The target is bacteriohemerythrin from Hyphomicrobiales.

Target sequence: MHPALPLGVPEMDADHAALEAMLDRVPHTRDEDLPALYAAIEAEVTSHFAREDVLMEAARVPVLDCHRIRHRELLDAIAARRPTERTSPDALRRTFAELAEAVTAHVDTVDRVTSRFLIAATAAPLEPAQAVG

Starting antibody Fv, numbered sequentially along each chain: VH: DVQLQESGPSLVKPSQTLSLTCSVTGDSISLFEFSWIRKFPGNRLEYMGFVLSNGFAFYNPSLKSRISITRDTSKNQYYLDLNSVTTEDTATYYCANLIENYWGQGTLVTVSA VL: DIVLTQSPATLSVTPGNSVSLSCRASQSVSNYLHWYQQKSHESPRLLIKYVSTLVSGIPSRFSGSGSGTDFTLSINSVETEDFGMYFCQQDYGLQFTFGGGTKLEIK

Here is the predicted structure of the unmutated complex.
């Protein structure tokens, strides 16, 4: 996983750093311990998204519904890739690499847009310029 | 493999509305935010505003009374309307997704009588 | 409004020499500062994102530094294809702005 660039929202930055640290353990984790690490990362992503939802709701950011859909999609993808008894260690390591890429992409796109709205909300309540259909 | 292409008139008379379209094609269309930027003669860049995929838009305060940025997700198109133009609105207009670093090639719009 | 002030407005350099371009923000933009190059008749080309992250495909002679309000784009050993306009841009919050630009030209 590439190092996460700070978004300037301390709670999100702390959560991203913790998740990065967990993903950085994958190369140093024994094959028999990988399924437990996967479960731990899934739990951390779930908790991280719940905390982001609270921040977005409190600030009434316009992207709330779109962002929640992206959270659901990523969590569903993580759940679908849970290791089974038949999952080889090599296959699971590839799954971790794909997960790291997906989390990085989410942070670098969806969280970046959201953080700008959170930053703006600390200065004044947000008002959308218009809603169009 | 995402591609952005601006289209619209190259000449607009003062006091009219400048209307431009950005058409998006390519592999991934799940882009989250689309922006309009213009370059004036003399190479000054001005950020005009953006629209989110859900239709909410945010504008440069200096343009807020004259600008509208909208989208049609079924056509994968993004629109710029700039009302009451003057010769000072002569510029090359770009659409872009700045987060994922996609830019159109730009279209020159001249405002003259 | 966050104003980005670039200096110098024009910088003349002999190829092979190194240069630094300055961008100063009127208030902190955290790390939400980016650098673009624009040549005549081309779209802006992103060089550096988030102060110091080199964009894939950009030569390593480009680098960025700074924080908060003071930022620098450095070009080590300028090449002839580097001449053109350079802009800083910030996207801190919702009021995005560009700097006035620095023209890099052959001495």
């Amino acid at each position: 996983m590439h190092p996460a660039l700070p978004l300037g929202v301390p709670e999100m930055d702390a959560d991203h750093a913790a998740l990065e640290a967990m993903l950085d353990r994958v190369p140093h984790t024994r094959d028999e311990d990988l399924p437990a690490l996967y479960a731990a990362i899934e739990a951390e992503v779930t908790s991280h998204f719940a905390r982001e939802d609270v921040l977005m709701e409190a600030a009434r950011v316009p992207v709330l519904d779109c962002h929640r859909i992206r959270h659901r999609e990523l969590l569903d993808a993580i759940a679908a890739r849970r290791p089974t008894e038949r999952t080889s260690p090599d296959a699971l390591r590839r799954t971790f690499a794909e997960l790291a890429e997906a989390v990085t992409a989410h942070v670098d796109t969806v969280d970046r847009v959201t953080s700008r709205f959170l930053i703006a909300a600390t200065a004044a309540p947000l008002e959308p310029a218009q809603a169009v259909g | 493999d995402v591609q952005l292409q601006e289209s619209g008139p190259s000449l607009v008379k003062p006091s009219q509305t400048l209307s431009l379209t950005c058409s998006v094609t390519g592999d991934s269309i799940s882009l989250f935010e689309f922006s309009w930027i213009r370059k004036f003669p003399g190479n000054r860049l001005e950020y005009m505003g953006f629209v989110l995929s859900n239709g909410f838009a945010f504008y440069n305060p200096s343009l807020k009374s004259r600008i509208s940025i909208t989208r049609d997700t079924s056509k994968n198109q993004y629109y710029l309307d700039l009302n009451s133009v003057t010769t000072e609105d002569t510029a090359t207009y770009y659409c872009a997704n700045l987060i994922e670093n996609y830019w159109g090639q730009g279209t020159l719009v001249t405002v003259s009588a | 409004d966050i104003v980005l002030t670039q200096s110098p407005a024009t910088l003349s350099v002999t190829p092979g020499n190194s240069v630094s371009l300055s961008c100063r923000a009127s208030q902190s933009v955290s790390n939400y500062l980016h650098w673009y190059q624009q040549k005549s008749h081309e779209s802006p080309r992103l060089l550096i994102k988030y102060v110091s992250t080199l964009v894939s495909g950009i030569p390593s002679r480009f680098s960025g530094s700074g924080s908060g309000t003071d930022f620098t784009l450095s070009i080590n050993s300028v090449e002839t294809e580097d001449f053109g306009m350079y802009f800083c841009q910030q996207d801190y919050g919702l009021q995005f702005t560009f700097g006035g630009g620095t023209k890099l030209e052959i001495k």

All structures and binding effects described here, however plausible, are computed predictions rather than measurements.

## Step 1: VH F32Y and VL Y32W

Swapping VH F32Y and VL Y32W together is predicted to be very damaging. In CDR-H1, VH Phe32 originally rests against the target's Val63, Cys66 and Val113. In CDR-L1, VL Tyr32 lies against target Leu7, Arg112, Arg116 and Ile119, hydrogen bonding to Arg112, Ser115 and the Leu7 backbone. The variant has no reliable pose, so neither swap can be singled out.

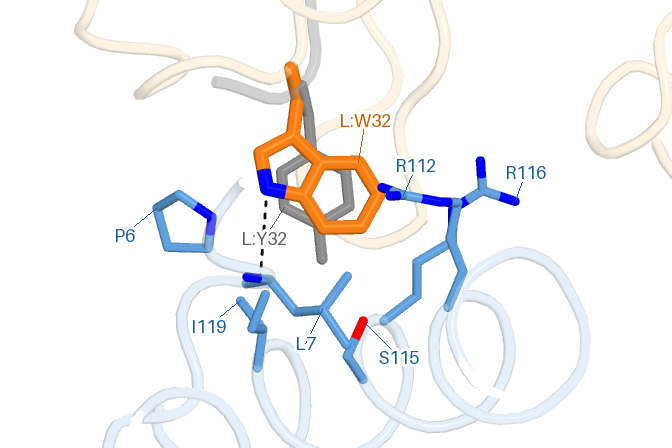
VL Y32W near Leu7, Arg112 and Arg116, with the old side chain gray, the new one orange and target residues blue. In every panel, a dashed line is a polar contact in that particular model; the discussion ignores those that don't recur across predictions.

## Step 2: VH G55L

VH G55L, in CDR-H2, ranks lower than the starting design. The glycine only grazes target Val132, and with leucine the binding geometry becomes uncertain. This loop may need glycine's backbone freedom.

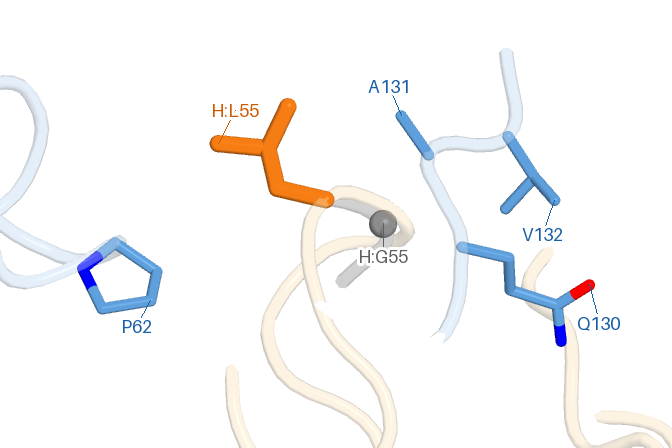
VH G55L laid onto the earlier pose, near target Pro62 and Val132.

## Step 3: VH S53R and VL Y32F

The pair VH S53R and VL Y32F is computed to be highly unfavorable. Arginine adds bulk and charge where VH Ser53 brushes target Cys66, while phenylalanine removes the hydrogen-bonding hydroxyl of VL Tyr32. Either could matter, but no dependable pose emerges.

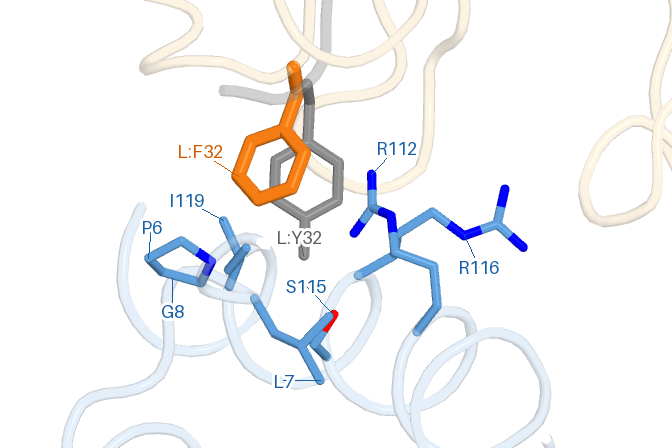
VL Y32F beside target Leu7, Arg112 and Ser115.

## Step 4: VH S30Q and VH F56Y

Together, VH S30Q and VH F56Y are predicted to be helpful, and this variant becomes the current lead. VH Gln30 retains the backbone hydrogen bond to target Arg70. VH Tyr56 keeps target Pro62 and adds Phe117 and Ala129, while VH Phe58 lets go of Pro62 and Phe117. VH Asn54 also gains a hydrogen bond to target Asp65. Tyrosine may suit this edge by covering nonpolar groups while leaving its hydroxyl in water, though its share of the gain is unknown.

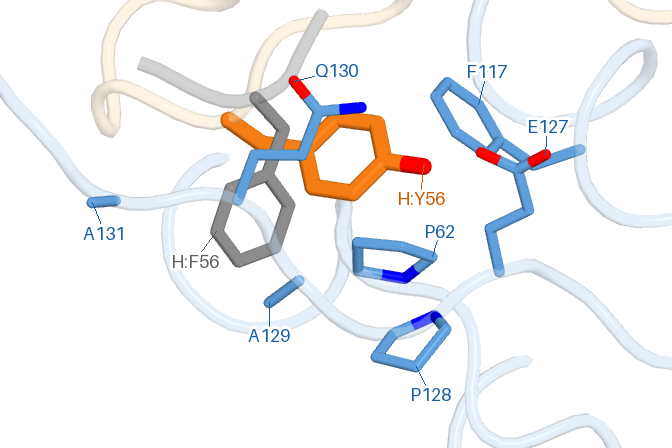
VH F56Y with target Pro62, Phe117 and Ala129.

## Step 5: VH N54I and VH A57V

VH N54I with VH A57V ranks far below the current lead. VH Ile54 touches target Val63 and Cys66 but cannot make asparagine's hydrogen bonds to Asp65 and the Pro62 backbone. VH Val57 gains contact with target Gln130 and Val132. The extra packing seems a poor exchange for those polar bonds.

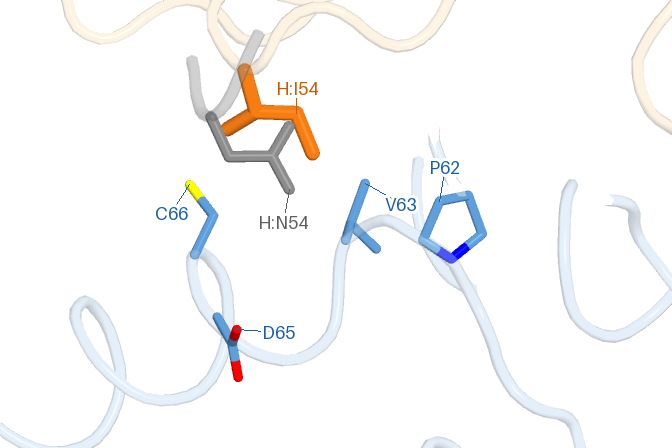
VH N54I beside target Pro62, Asp65 and Cys66.

## Step 6: VH F32H and VH Y56F

Combining VH F32H and VH Y56F is predicted to be harmful. VH Phe32 in the current lead nestles among target Val63, Cys66, His67, Arg70, Val110 and Val113; histidine holds none steadily, and the pose shifts. VH Phe56 still covers target Pro62 and Phe117, so the likelier problem is a polar ring in a largely nonpolar patch.

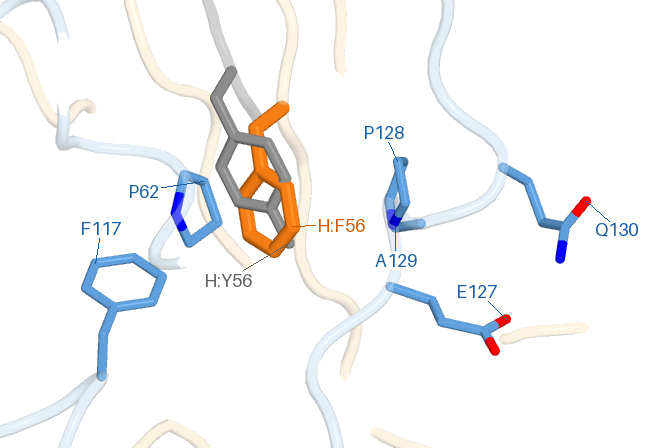
VH Y56F near target Pro62, Phe117 and Pro128.

## Step 7: VH F32Y and VH Y59G

The swaps VH F32Y and VH Y59G are computed to be strongly unfavorable. VH Tyr32 stays in the patch but loses target Val63 and His67, perhaps because its hydroxyl fits poorly. VH Gly59 gives up contact with target Gln130 and may loosen CDR-H2.

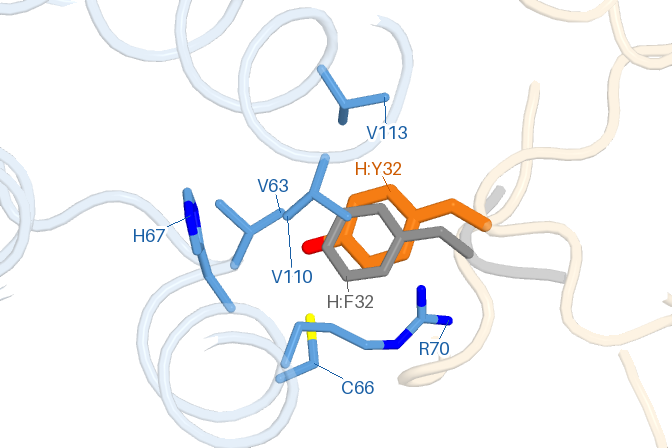
VH F32Y among target Val63, Cys66, His67 and Val113.

## Step 8: VH F32L and VH Y59E

VH F32L plus VH Y59E is predicted to be tolerated, ranking about level with the current lead, which stays. VH Leu32 keeps target Cys66, Val110 and Val113, suggesting that nonpolar character matters more here than a ring. VH Glu59 loses target Gln130, while VL Asp91 gains a salt bridge to target Arg112, so gains may offset losses.

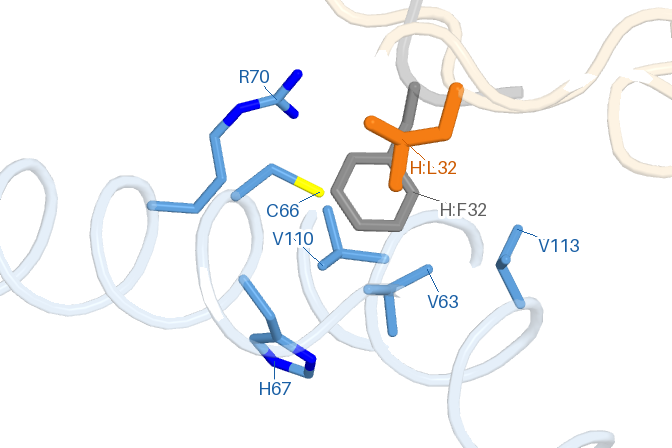
VH F32L facing target Cys66, Val110 and Val113.

## Step 9: VH F50L and VH Y56L

With VH F50L and VH Y56L, the design ranks lower. Both original rings touch target Phe117, and neither leucine reaches it, although VH Leu56 keeps Pro62. VH Phe58 moves back onto both target residues, apparently without making up for the lost aromatic packing.

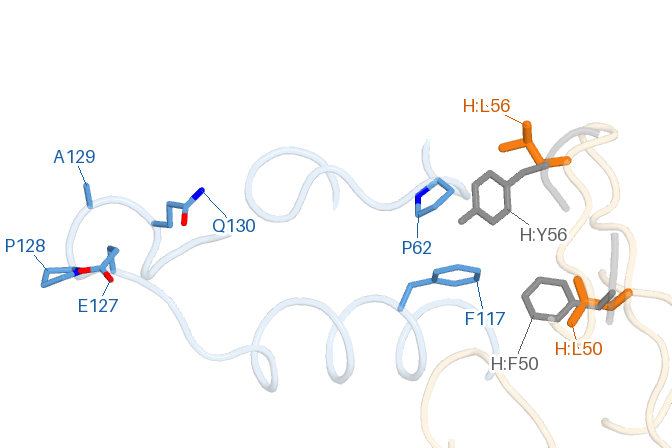
VH Y56L and VH F50L around target Pro62 and Phe117.

## Step 10: VH Y56T and VL Y32L

Introducing VH Y56T and VL Y32L is predicted to be damaging. VH Thr56 merely skims target Pro62. VL Leu32 retains only target Leu7, losing tyrosine's hydrogen bonds and its packing against Arg112, Arg116 and Ile119. Both sites probably benefit from a broad ring.

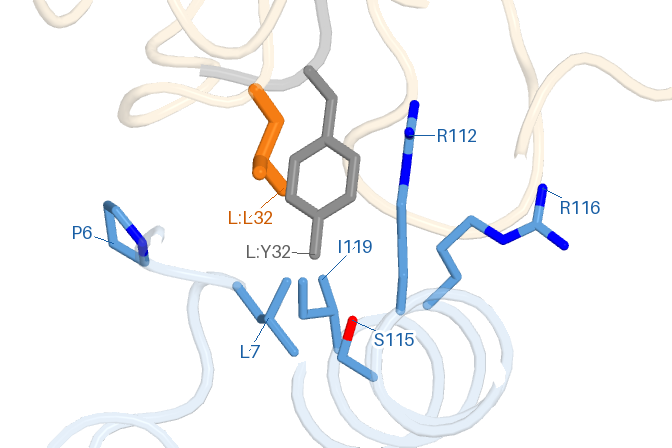
VL Y32L near target Leu7, Arg112, Arg116 and Ile119.

## Step 11: VH L31Q and VL G93L

VH L31Q alongside VL G93L ranks much lower. VH Gln31 loses leucine's faint contact with target Arg70, and VH Gln30 loses its bond to that arginine. In CDR-L3, VL Leu93 presses on target Ala120 where glycine lay lightly along the helix. Crowding is possible, but either swap could be responsible.

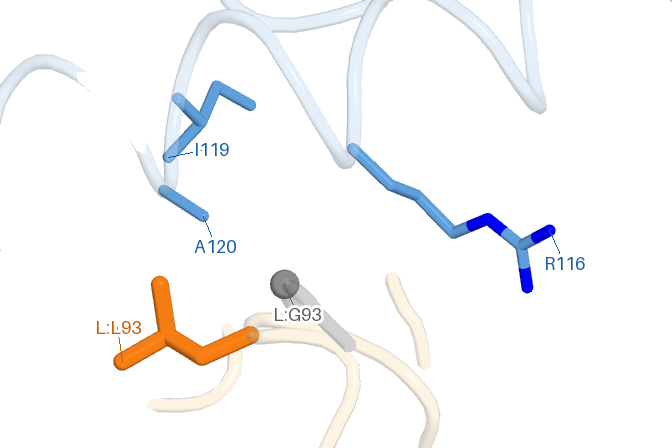
VL G93L beside target Arg116, Ile119 and Ala120.

## Step 12: VH L31I

On its own, VH L31I is predicted to be advantageous and joins the current lead. Like leucine, isoleucine hardly reaches target Arg70, so direct contact does not explain the gain. Its branching may subtly reshape CDR-H1. Elsewhere, VH Gly55 gains a backbone hydrogen bond with target Val132.

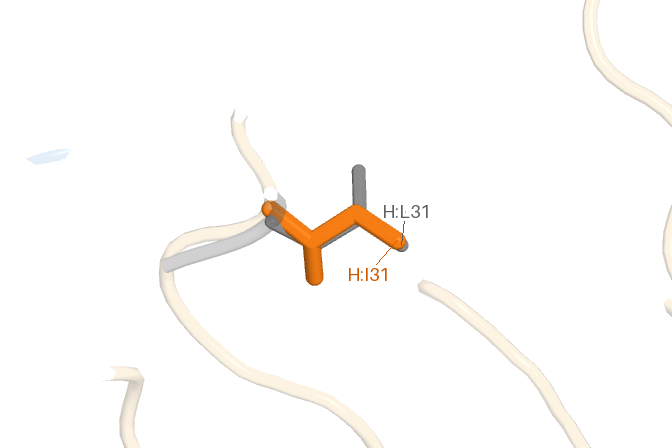
VH L31I, with no target residue close enough to draw.

## Step 13: VL Y32W and VL Y50F

The combination of VL Y32W and VL Y50F ranks higher and becomes the current lead. VL Trp32 preserves the packing and the bond to the target's Leu7 backbone, trading hydrogen bonds to Arg112 and Ser115 for added packing on Ser115. In CDR-L2, VL Phe50 still rests on target Leu5 and Arg112 but no longer hydrogen bonds to the latter, which now forms a salt bridge with VL Asp91.

Tryptophan's broad face plausibly suits the flanking arginines. Its presence here also points to VH F32Y as the likelier trouble in step 1.

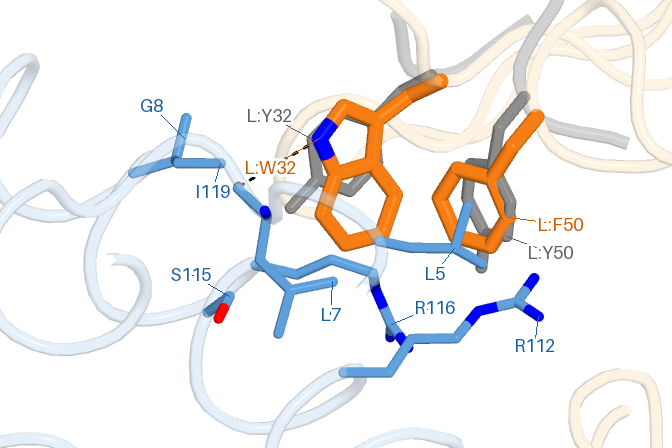
VL Y32W and VL Y50F around target Leu5, Leu7, Arg112 and Arg116.

## Step 14: VH N54D and VH G55M

Pairing VH N54D with VH G55M is predicted to be very harmful. VH Asp54 keeps only target Cys66: its carboxylate cannot donate bonds to the Pro62 backbone or Asp65, and may repel the latter. VH Met55 finds no stable contact and, as in step 2, replaces a possibly important glycine.

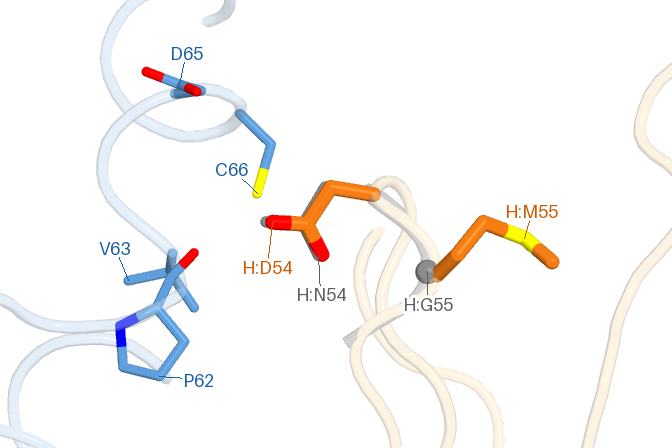
VH N54D and VH G55M near target Pro62, Asp65 and Cys66.

## Step 15: VL W32Y and VL F96Y

VL W32Y with VL F96Y is computed to be unfavorable. VL Tyr32 regains a hydrogen bond to target Ser115 but loses packing on it and on Arg112. In CDR-L3, VL Tyr96 adds a hydrogen bond to target Arg116. These bonds apparently fail to replace tryptophan's coverage, though VL F96Y may carry its own cost.

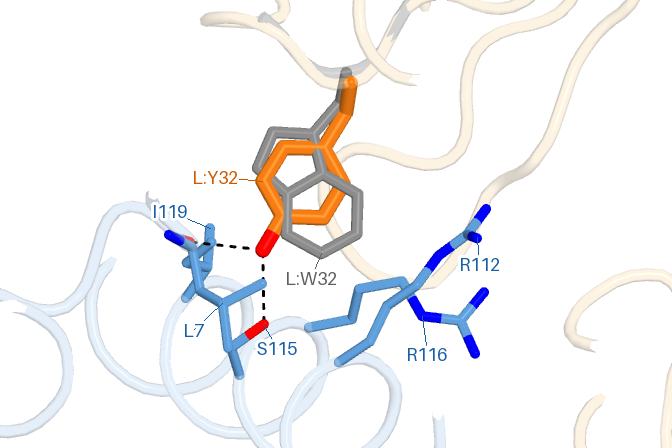
VL W32Y beside target Leu7, Arg112 and Ser115.

## What the predictions favor

The best design comes from step 13 and carries VH S30Q, L31I and F56Y with VL Y32W and Y50F. It ranks far above the start, with a confidently modelled interface.

Final sequence: VH: DVQLQESGPSLVKPSQTLSLTCSVTGDSIQIFEFSWIRKFPGNRLEYMGFVLSNGYAFYNPSLKSRISITRDTSKNQYYLDLNSVTTEDTATYYCANLIENYWGQGTLVTVSA VL: DIVLTQSPATLSVTPGNSVSLSCRASQSVSNWLHWYQQKSHESPRLLIKFVSTLVSGIPSRFSGSGSGTDFTLSINSVETEDFGMYFCQQDYGLQFTFGGGTKLEIK

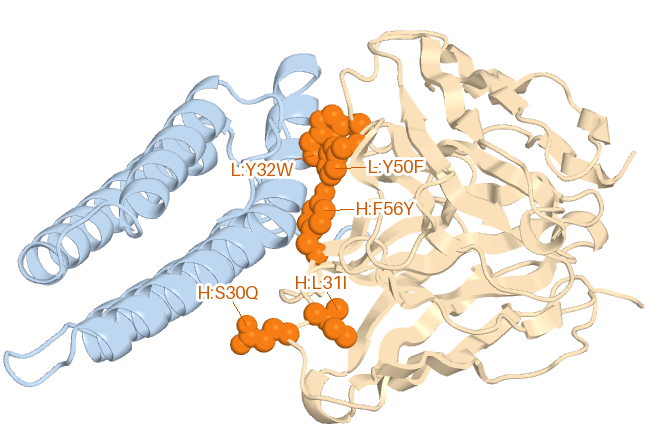
The final complex, with the target pale blue, the binder pale orange and the changed side chains as orange spheres.

The predictions favor nonpolar cover along the target helix bearing Arg112, Val113, Arg116 and Phe117. VH position 32 suits phenylalanine, or perhaps leucine, between that helix and target Cys66. Aromatic rings at VH 50 and 56 cover target Phe117, and tryptophan at VL 32, accompanied by VL Phe50, spans target Leu7 and the arginines. Isoleucine is preferred to leucine at VH 31.

Polar partners complete the modelled interface: VH Asn54 donates hydrogen bonds to the target's Pro62 backbone and Asp65, while VH Glu33 and VL Asp91 pair with target Arg116 and Arg112, respectively.

The predictions discourage polar rings at VH 32, isoleucine or aspartate at VH 54, smaller side chains at the aromatic sites, and bulk at VH Gly55 or VL Gly93. Most of these cautions rest on paired swaps, so they remain tentative for any single position.